Q: The target is a HypC/HybG/HupF family hydrogenase formation chaperone from a Candidatus Bathyarchaeota archaeon.

Target sequence: MCWGVPARVLKLEKFKALVDFGGGIEREVLVAVEDLKVGDYVIVHAGIAISKIDKEEALKVLEAYMDMTIQLAREDGLNEEDVKQYYRELMSEISGGINHE

Starting nanobody, numbered sequentially: EVQLVESGGGLVRAGGSLRLSCAASLRSRLFQLASFGWFRQDPGKEREFVAAIITLIDDTSYPDSVKGRFTISKDNARNAVYLQMNNLKPEDTAVYYCAVALIPSTVEESFNYWGQGTQVTVSS

Folding the sequences together gives this model.
């Protein structure tokens, strides 16, 4: 899987956007998609927003990262509780604006 | 368990350079999902944040005291993190620690696994 990371657009210029990766991490990225709006979710790879996604897809990607990290932590006998807390909190913030259960 | 082993410390004259290494006993995929930090501490003082990298997004951060002089980097193939320290000052003298967090965060409280430290001494 390509290491693409979900982020939400906070500010938008013609070829650049300020995006929020969550946890207070905000970065300027180049925009390589059309019709992007503030509040949209994107996949960022190598400093470039390369696709637009919806909230449900963003949640699925974050869940996949959480599940992979938890599985690997368990296999090595490492504590998974910080991982669960971080990703669930991040996903909860996104879900607060989504119409689903 | 995670083991973090720092190396590369030593004695150097002011204005000199050192490169610290941190070898992590993590699987490559877990290394790529984690965040790494360098911290430093003199005896009797509070630990100070020096540099961090969020591996998943290749995001680095530094306090003003080292910005422009220190560079954190990673080597996914070796599961290693480095701290290049240039234009060293006597104030940079400390024990330097590598730490890892299993989340993409650089908040100090997120770092649950720590190395034993390596001494850096900068003489005037």
């Amino acid at each position: 899987m390509c290491w693409g990371v979900p982020a939400r657009v906070l500010k938008l210029e013609k070829f650049k956007a300020l995006v929020d990766f969550g946890g207070g991490i905000e970065r300027e990225v180049l925009v390589a998609v059309e019709d992007l709006k503030v509040g949209d979710y994107v996949i960022v790879h190598a400093g470039i927003a390369i696709s637009k996604i919806d909230k449900e897809e963003a949640l699925k990607v974050l869940e996949a990262y959480m599940d992979m990290t938890i599985q690997l932590a368990r296999e090595d006998g490492l504590n998974e509780e910080d991982v669960k807390q971080y990703y669930r909190e991040l996903m909860s913030e996104i879900s607060g604006g989504i119409n689903h259960e | 368990e995670v083991q973090l082993v720092e190396s590369g410390g030593g004695l150097v004259r002011a204005g000199g350079s050192l490169r610290l290494s941190c070898a992590a006993s993590l699987r490559s995929r877990l290394f790529q999902l984690a965040s790494f930090g360098w911290f430093r501490q003199d005896p009797g003082k509070e630990r100070e944040f020096v540099a961090a990298i969020i591996t998943l997004i290749d995001d680095t951060s530094y306090p003003d005291s080292v910005k422009g002089r220190f560079t954190i980097s990673k080597d996914n193939a070796r599961n290693a993190v480095y701290l290049q320290m240039n234009n060293l000052k006597p104030e940079d003298t400390a024990v330097y620690y590598c730490a890892v967090a299993l989340i993409p965060s650089t908040v100090e409280e997120s770092f649950n696994y720590w190395g034993q430290g390596t001494q850096v001494t900068v003489s005037s």

A: All structures and binding outcomes here are computed, not measured.

Q: What happens in the first round, with the binder's serine 105 to phenylalanine and tyrosine 113 to glutamine, both in CDR3?

A: Predicted binding is sharply reduced. Originally, Ser105 grazes target Tyr86, while Tyr113 rests against target Leu78 and hydrogen-bonds to the backbone of Asn79. The variant has no reliable placement, so its contacts are unknown. Crowding at 105 or losing the ring at 113 could be responsible. The starting design remains the current lead.

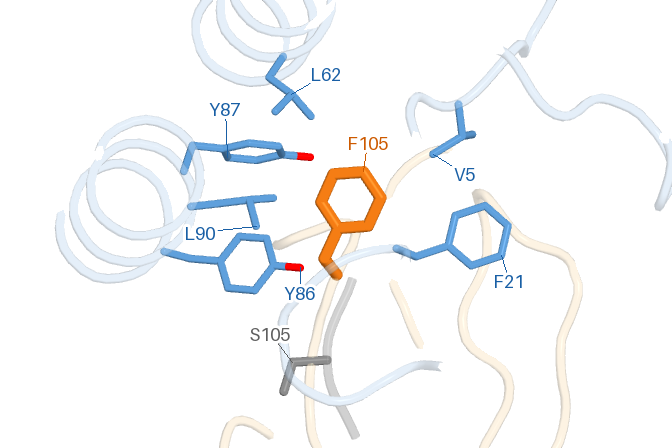
Serine 105 to phenylalanine, overlaid on the earlier pose near target Tyr86 and Tyr87, with the old side chain gray, the new one orange and target residues blue. Each close-up shows one of several predicted models, with close polar atoms joined by dashes; the text counts only contacts that most of the models share.

Q: What about proline 104 to phenylalanine and asparagine 112 to tyrosine, also in CDR3?

A: The pair is predicted to diminish binding and is dropped. Pro104 lies against target Tyr86 and Tyr87, with a backbone hydrogen bond to Tyr86. Phe104 still touches Tyr86 and reaches target Val5, but loses that bond and Tyr87. Tyr112 keeps the asparagine's hydrogen bond to target Asp82 and adds contact with Asn79. Proline's rigidity may help position the loop.

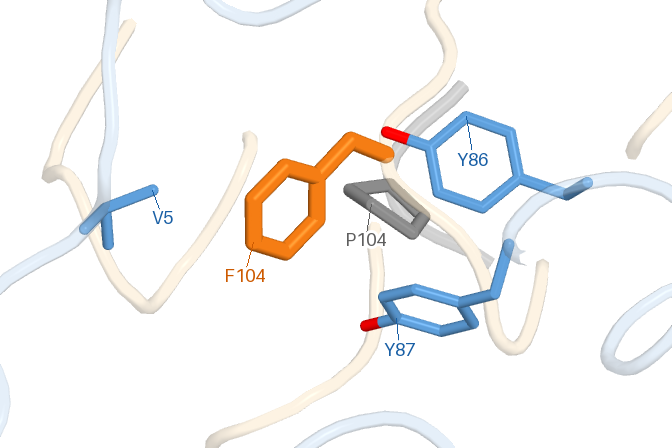
Proline 104 to phenylalanine, with target Val5, Tyr86 and Tyr87.

Q: And leucine 56 to phenylalanine in CDR2, with asparagine 112 to aspartate?

A: These are predicted to destabilize the complex severely, so neither is kept. Leu56 normally nestles against target Trp3, Val5 and Tyr65, but the variant yields no trustworthy pose. Aspartate would put a negative charge beside target Asp82, the asparagine's partner. Repulsion is plausible, though its effect cannot be separated from the larger ring's.

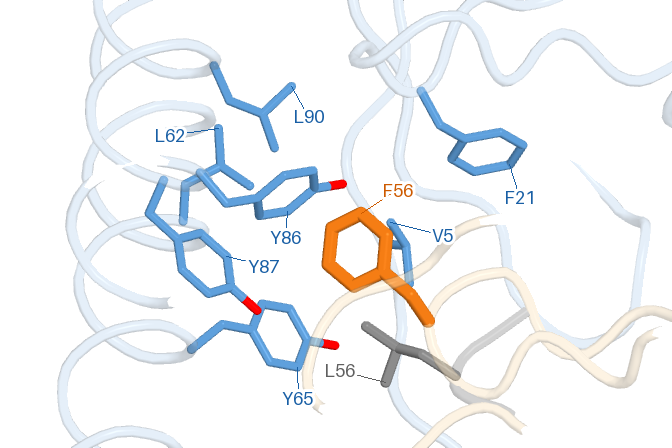
Leucine 56 to phenylalanine, with target residues including Val5, Phe21 and Tyr65.

Q: How do aspartate 59 to glutamate in CDR2 and tyrosine 113 to phenylalanine fare?

A: Predicted binding falls steeply, and the current lead stands. Asp59 forms a salt bridge with target Arg27, and glutamate keeps the charge but lengthens the side chain. Phenylalanine removes the hydroxyl that presumably bonds to the backbone of target Asn79. Both mutations look conservative, and without a dependable pose the cause stays uncertain.

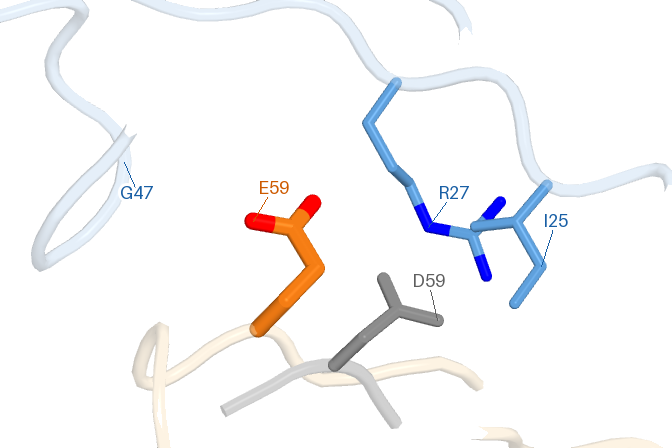
Aspartate 59 to glutamate, with target Ile25, Arg27 and Gly47.

Q: What follows from isoleucine 57 to leucine in CDR2, plus isoleucine 103 to valine, threonine 106 to valine and valine 107 to arginine in CDR3?

A: Predicted binding is improved, and all four enter the current lead. Leu57 keeps the hydrophobic contacts with target Val5 and Phe21. Val103 retains target Val83 and Tyr86 and adds Tyr87, while its neighbor Leu102 gains Val83. Position 106 still has no steady partner, and Arg107 now brushes target Gly23. The smaller valine may seat CDR3 better against the helix, but no mutation can claim the gain alone.

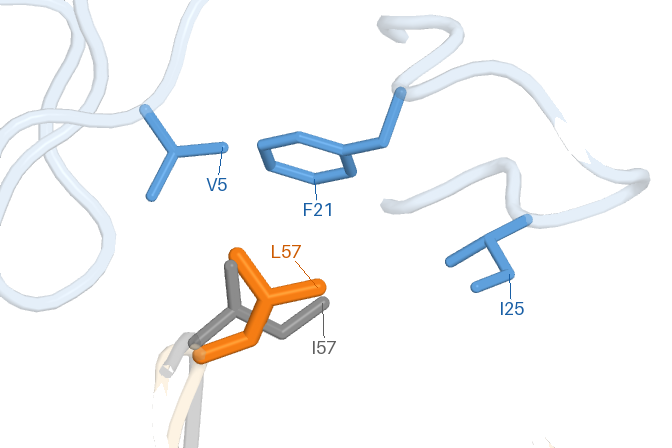
Isoleucine 57 to leucine, with target Val5, Phe21 and Ile25.

Q: Next come leucine 26 to arginine, arginine 29 to tyrosine and leucine 33 to phenylalanine in CDR1, with leucine 57 to glycine. What is the result?

A: The set is predicted to diminish binding greatly and is discarded. The pose shifts. Phe33 trades target Met68 and Thr69 for Val5, Leu62 and Tyr87, keeping Tyr65. Tyr29 loses target Trp3, and Arg26 gives up a faint touch on target Leu78. Gly57 abandons target Val5 and Phe21, making a backbone hydrogen bond to target Arg27 instead. The binder's own Arg27 loses its salt bridge to target Asp76. Added bulk in CDR1 and lost packing in CDR2 may together displace the nanobody.

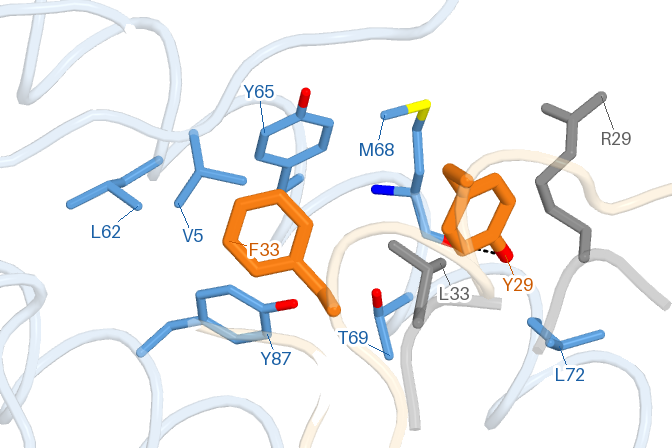
Leucine 33 to phenylalanine and arginine 29 to tyrosine, with target residues including Tyr65, Met68 and Leu72.

Q: What do serine 35 to threonine in CDR1 and serine 110 to aspartate in CDR3 do?

A: They are predicted to stabilize the complex, and both join the current lead. Neither serine has a steady target contact, nor does Thr35, but Asp110 settles against target Tyr86. Elsewhere, binder Thr60 gains a backbone hydrogen bond to target Arg27, and binder Ser105 bonds to the backbone of target Gly23. CDR1 gives up some contacts, including a salt bridge to target Glu75. The benefit may come from how the loops settle.

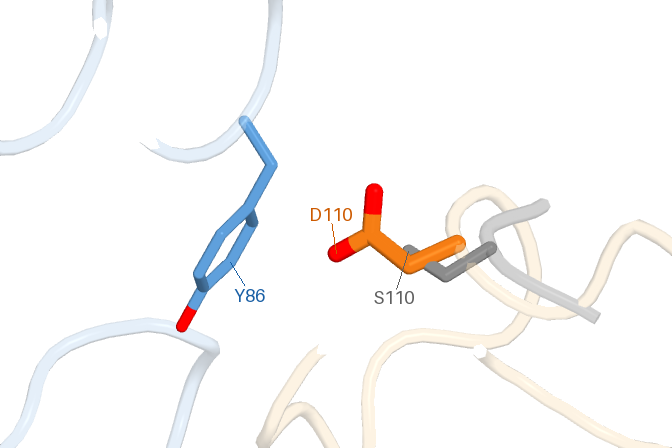
Serine 110 to aspartate, with target Tyr86.

Q: Suppose the mutations are leucine 57 to isoleucine and valine 103 to threonine?

A: Predicted binding is reduced, so the current lead stays. Leu57 by now also touches target Ile25, which isoleucine misses. Thr103 loses target Tyr87, and the new hydrogen bonds from binder Thr60 and Ser105 disappear, although some CDR1 contacts return. Threonine is about valine's size, but its hydroxyl may suit this hydrophobic spot poorly.

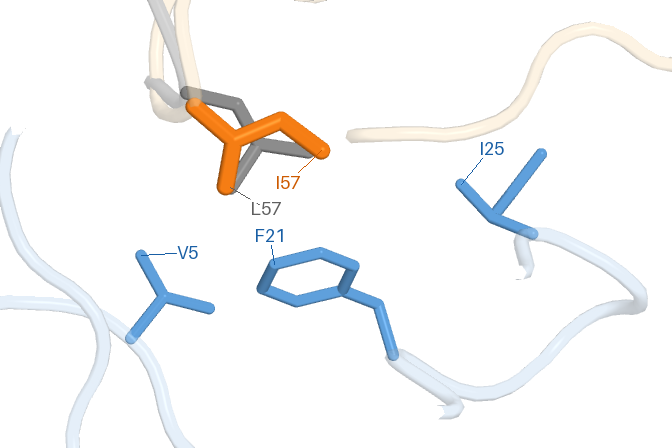
Leucine 57 to isoleucine, with target Val5, Phe21 and Ile25.

Q: What of alanine 101 to serine and glutamate 109 to aspartate, in CDR3?

A: Predicted binding is essentially unchanged, and neither is adopted. These positions have no steady contact with the target before or after, which fits the outcome.

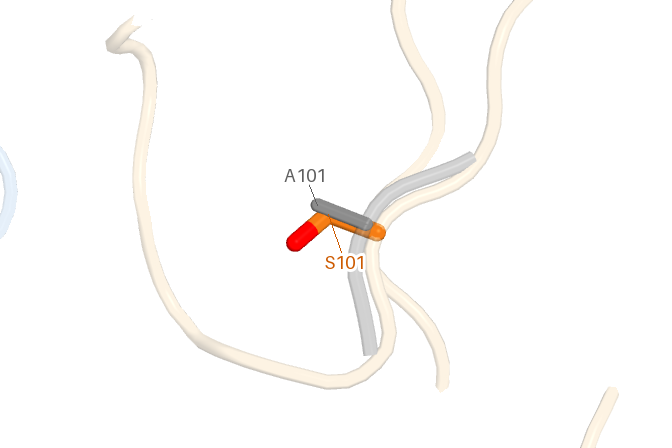
Alanine 101 to serine, with no target residue close enough to draw.

Q: How does leucine 57 to isoleucine do alongside valine 103 to isoleucine?

A: Restoring these two starting residues is predicted to destabilize the complex, and the variant is set aside. Ile57 again misses target Ile25, and Ile103 misses target Tyr87. Hydrogen bonds from binder Thr60, Pro104 and Ser105 are also lost. Isoleucine is hydrophobic like valine, so fit may matter at 103 as well as polarity.

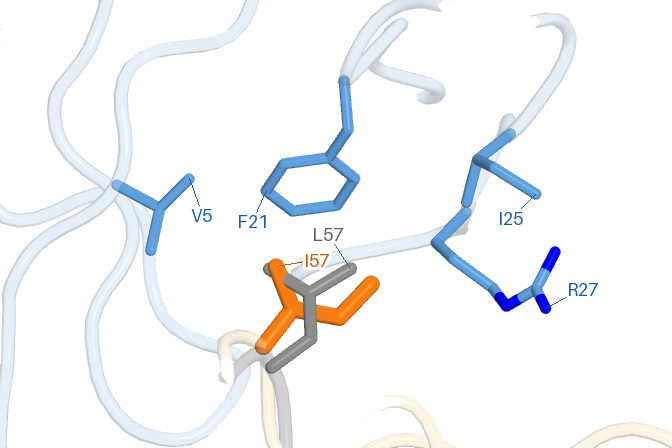
Leucine 57 to isoleucine, with target Val5, Phe21, Ile25 and Arg27.

Q: What about leucine 57 to methionine, aspartate 59 to glutamate, aspartate 110 to glycine and tyrosine 113 to asparagine?

A: Predicted binding drops heavily, and none is retained. Met57 keeps the leucine's partners, and Glu59 keeps the salt bridge to target Arg27. The damage appears in CDR3: Gly110 only skims target Tyr86, while Asn113 barely reaches target Leu78 and loses the bond to Asn79. Binder Val103 leaves target Val83, and Pro104 leaves Tyr86. A new salt bridge from binder Arg107 to target Glu93 apparently cannot compensate.

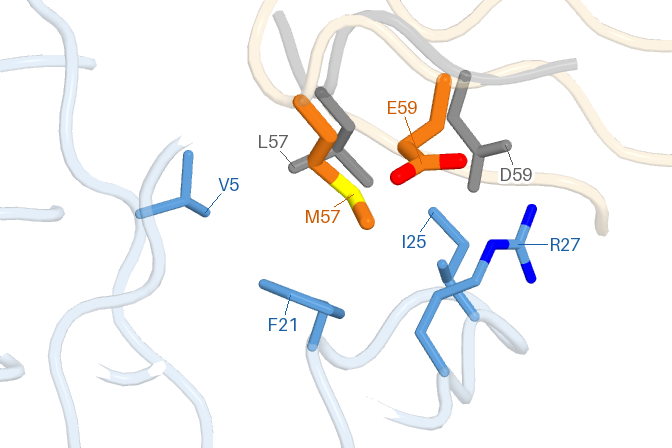
Leucine 57 to methionine and aspartate 59 to glutamate, with target Val5, Phe21, Ile25 and Arg27.

Q: And leucine 57 to isoleucine paired with asparagine 112 to leucine?

A: Predicted binding holds about level, leaving the current lead in place. Ile57 loses target Ile25 as before, and Leu112 touches target Asp82 without the asparagine's hydrogen bond. Both interactions seem dispensable. This suggests that position 103 is the likelier source of the losses in the earlier rounds pairing it with Ile57.

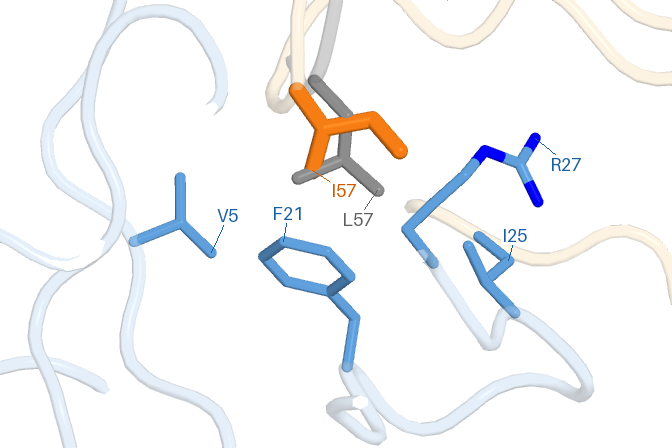
Leucine 57 to isoleucine, with target Val5, Phe21, Ile25 and Arg27.

Q: What comes of arginine 29 to lysine, leucine 33 to glutamate, leucine 57 to proline and aspartate 110 to glutamate?

A: There is little change in predicted binding, and they are not carried forward. Lys29 loses a salt bridge to target Glu75, and Glu33 loses target Met68, though both keep Leu72. Pro57 retains only target Phe21. Glu110 stays on target Tyr86 but approaches the like-charged Glu89. The contacts do not explain why these losses cost so little.

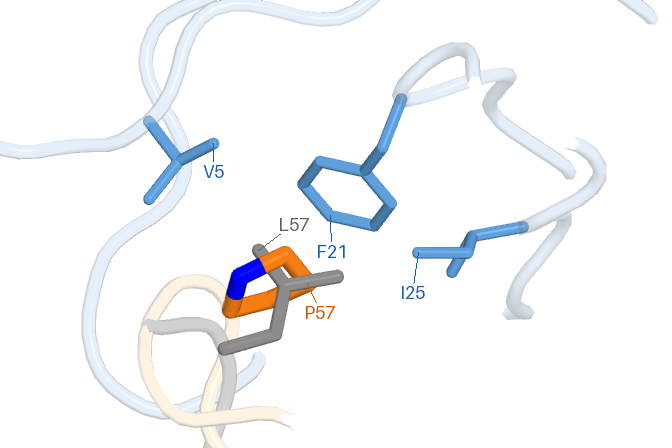
Leucine 57 to proline, with target Val5, Phe21 and Ile25.

Q: How about leucine 56 to phenylalanine with threonine 60 to lysine, both in CDR2?

A: Predicted binding is about the same, so the current lead is kept. Phe56 preserves contact with target Tyr65 and adds Met68. Lys60 maintains the bond to target Arg27, which uses the binder's backbone and so can survive a side-chain swap. Phe56 fitting here makes Asp112 the stronger suspect in their joint round, although the surrounding sequence differs.

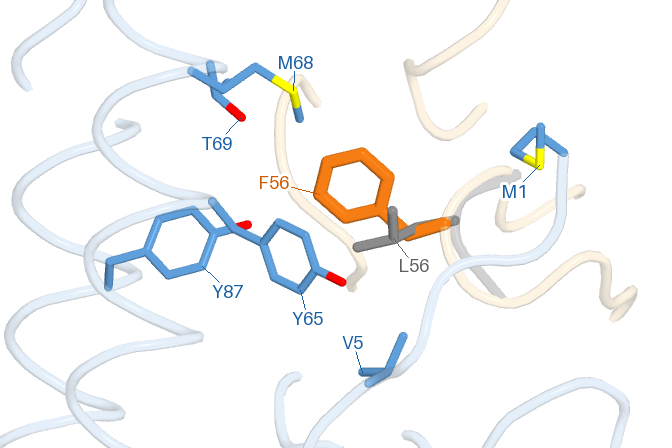
Leucine 56 to phenylalanine, with target residues including Val5, Tyr65 and Met68.

Q: What happens with valine 103 to isoleucine and valine 106 to tryptophan?

A: Together they are predicted to diminish binding, and both are dropped. Ile103 once more loses target Tyr87. In the current lead, Val106 lies against target Gly24 and Ile25 and forms a backbone-to-backbone hydrogen bond with Gly23, whereas Trp106 keeps only Ile25. Binder Thr60 and Pro104 lose their backbone bonds too. Extra bulk at either site may hold CDR3 away from the target.

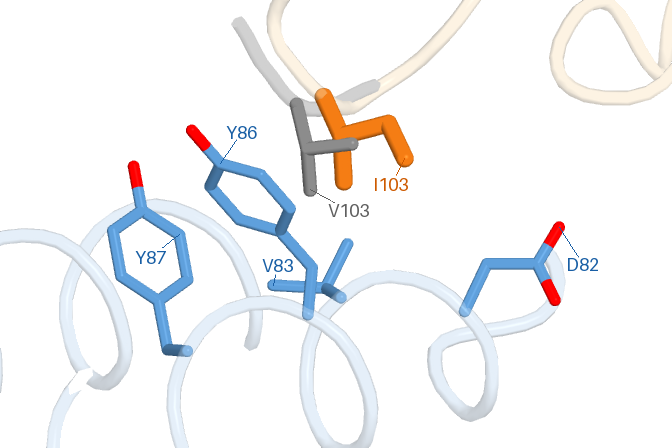
Valine 103 to isoleucine, with target Asp82, Val83, Tyr86 and Tyr87.

Q: And threonine 55 to alanine in CDR2, with alanine 101 to serine?

A: This pair is predicted to boost binding and becomes the current lead. Neither position steadily touches the target, before or after. Binder Leu56 regains target Trp3, however, and binder Arg27 gains a hydrogen bond to the backbone of target Glu75. Ser101 makes little difference when paired with Asp109, which hints at an indirect effect of Ala55 without isolating it.

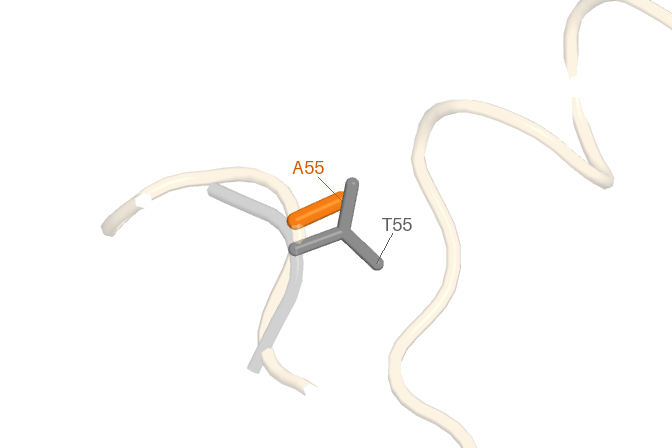
Threonine 55 to alanine, with no target residue close enough to draw.

Q: Which design is best overall?

A: That last lead, whose predicted binding is greatly improved over the start, with a confidently modelled interface. It carries Thr35, Ala55, Leu57, Ser101, Val103, Val106, Arg107 and Asp110.

Final sequence: EVQLVESGGGLVRAGGSLRLSCAASLRSRLFQLATFGWFRQDPGKEREFVAAIIALLDDTSYPDSVKGRFTISKDNARNAVYLQMNNLKPEDTAVYYCAVSLVPSVREEDFNYWGQGTQVTVSS

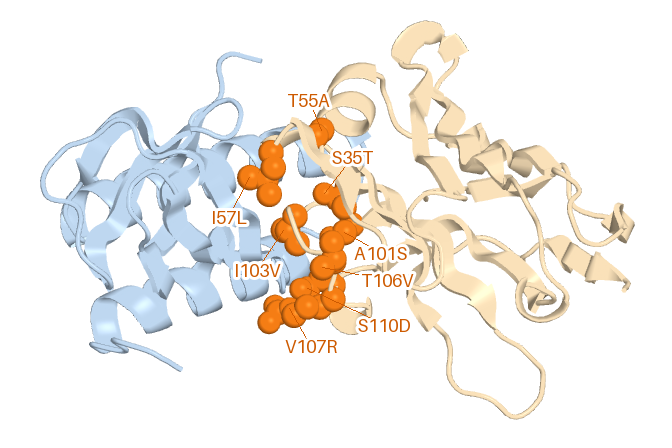
The whole final complex, with the target pale blue, the binder pale orange and side chains that differ from the start as orange spheres.

Q: What does this target want from a binder?

A: The predictions favor a compact CDR3, with Val103 and Pro104 against the target helix bearing Val83, Tyr86 and Tyr87, and small residues at 105 and 106 bonding to the backbone of target Gly23. Binder Asp110 rests on target Tyr86, Arg107 pairs with target Glu89, and Tyr113 covers target Leu78.

In CDR2, they favor hydrophobic residues at 54, 56 and 57 across target Trp3, Val5, Phe21, Ile25 and Tyr65, with Asp59 facing target Arg27. In CDR1, binder Arg27 pairs with target Asp76, while Leu30 and Leu33 lie along the helix carrying target Met68 and Leu72. Positions 29, 33, 56, 57 and 60 tolerate some variety.

The predictions disfavor a larger or polar residue at 103, aromatic bulk at 104 to 106, glutamate at 59, aspartate at 112 and any tested replacement of Tyr113. Each of those mutations comes with others, so these cautions remain inferences.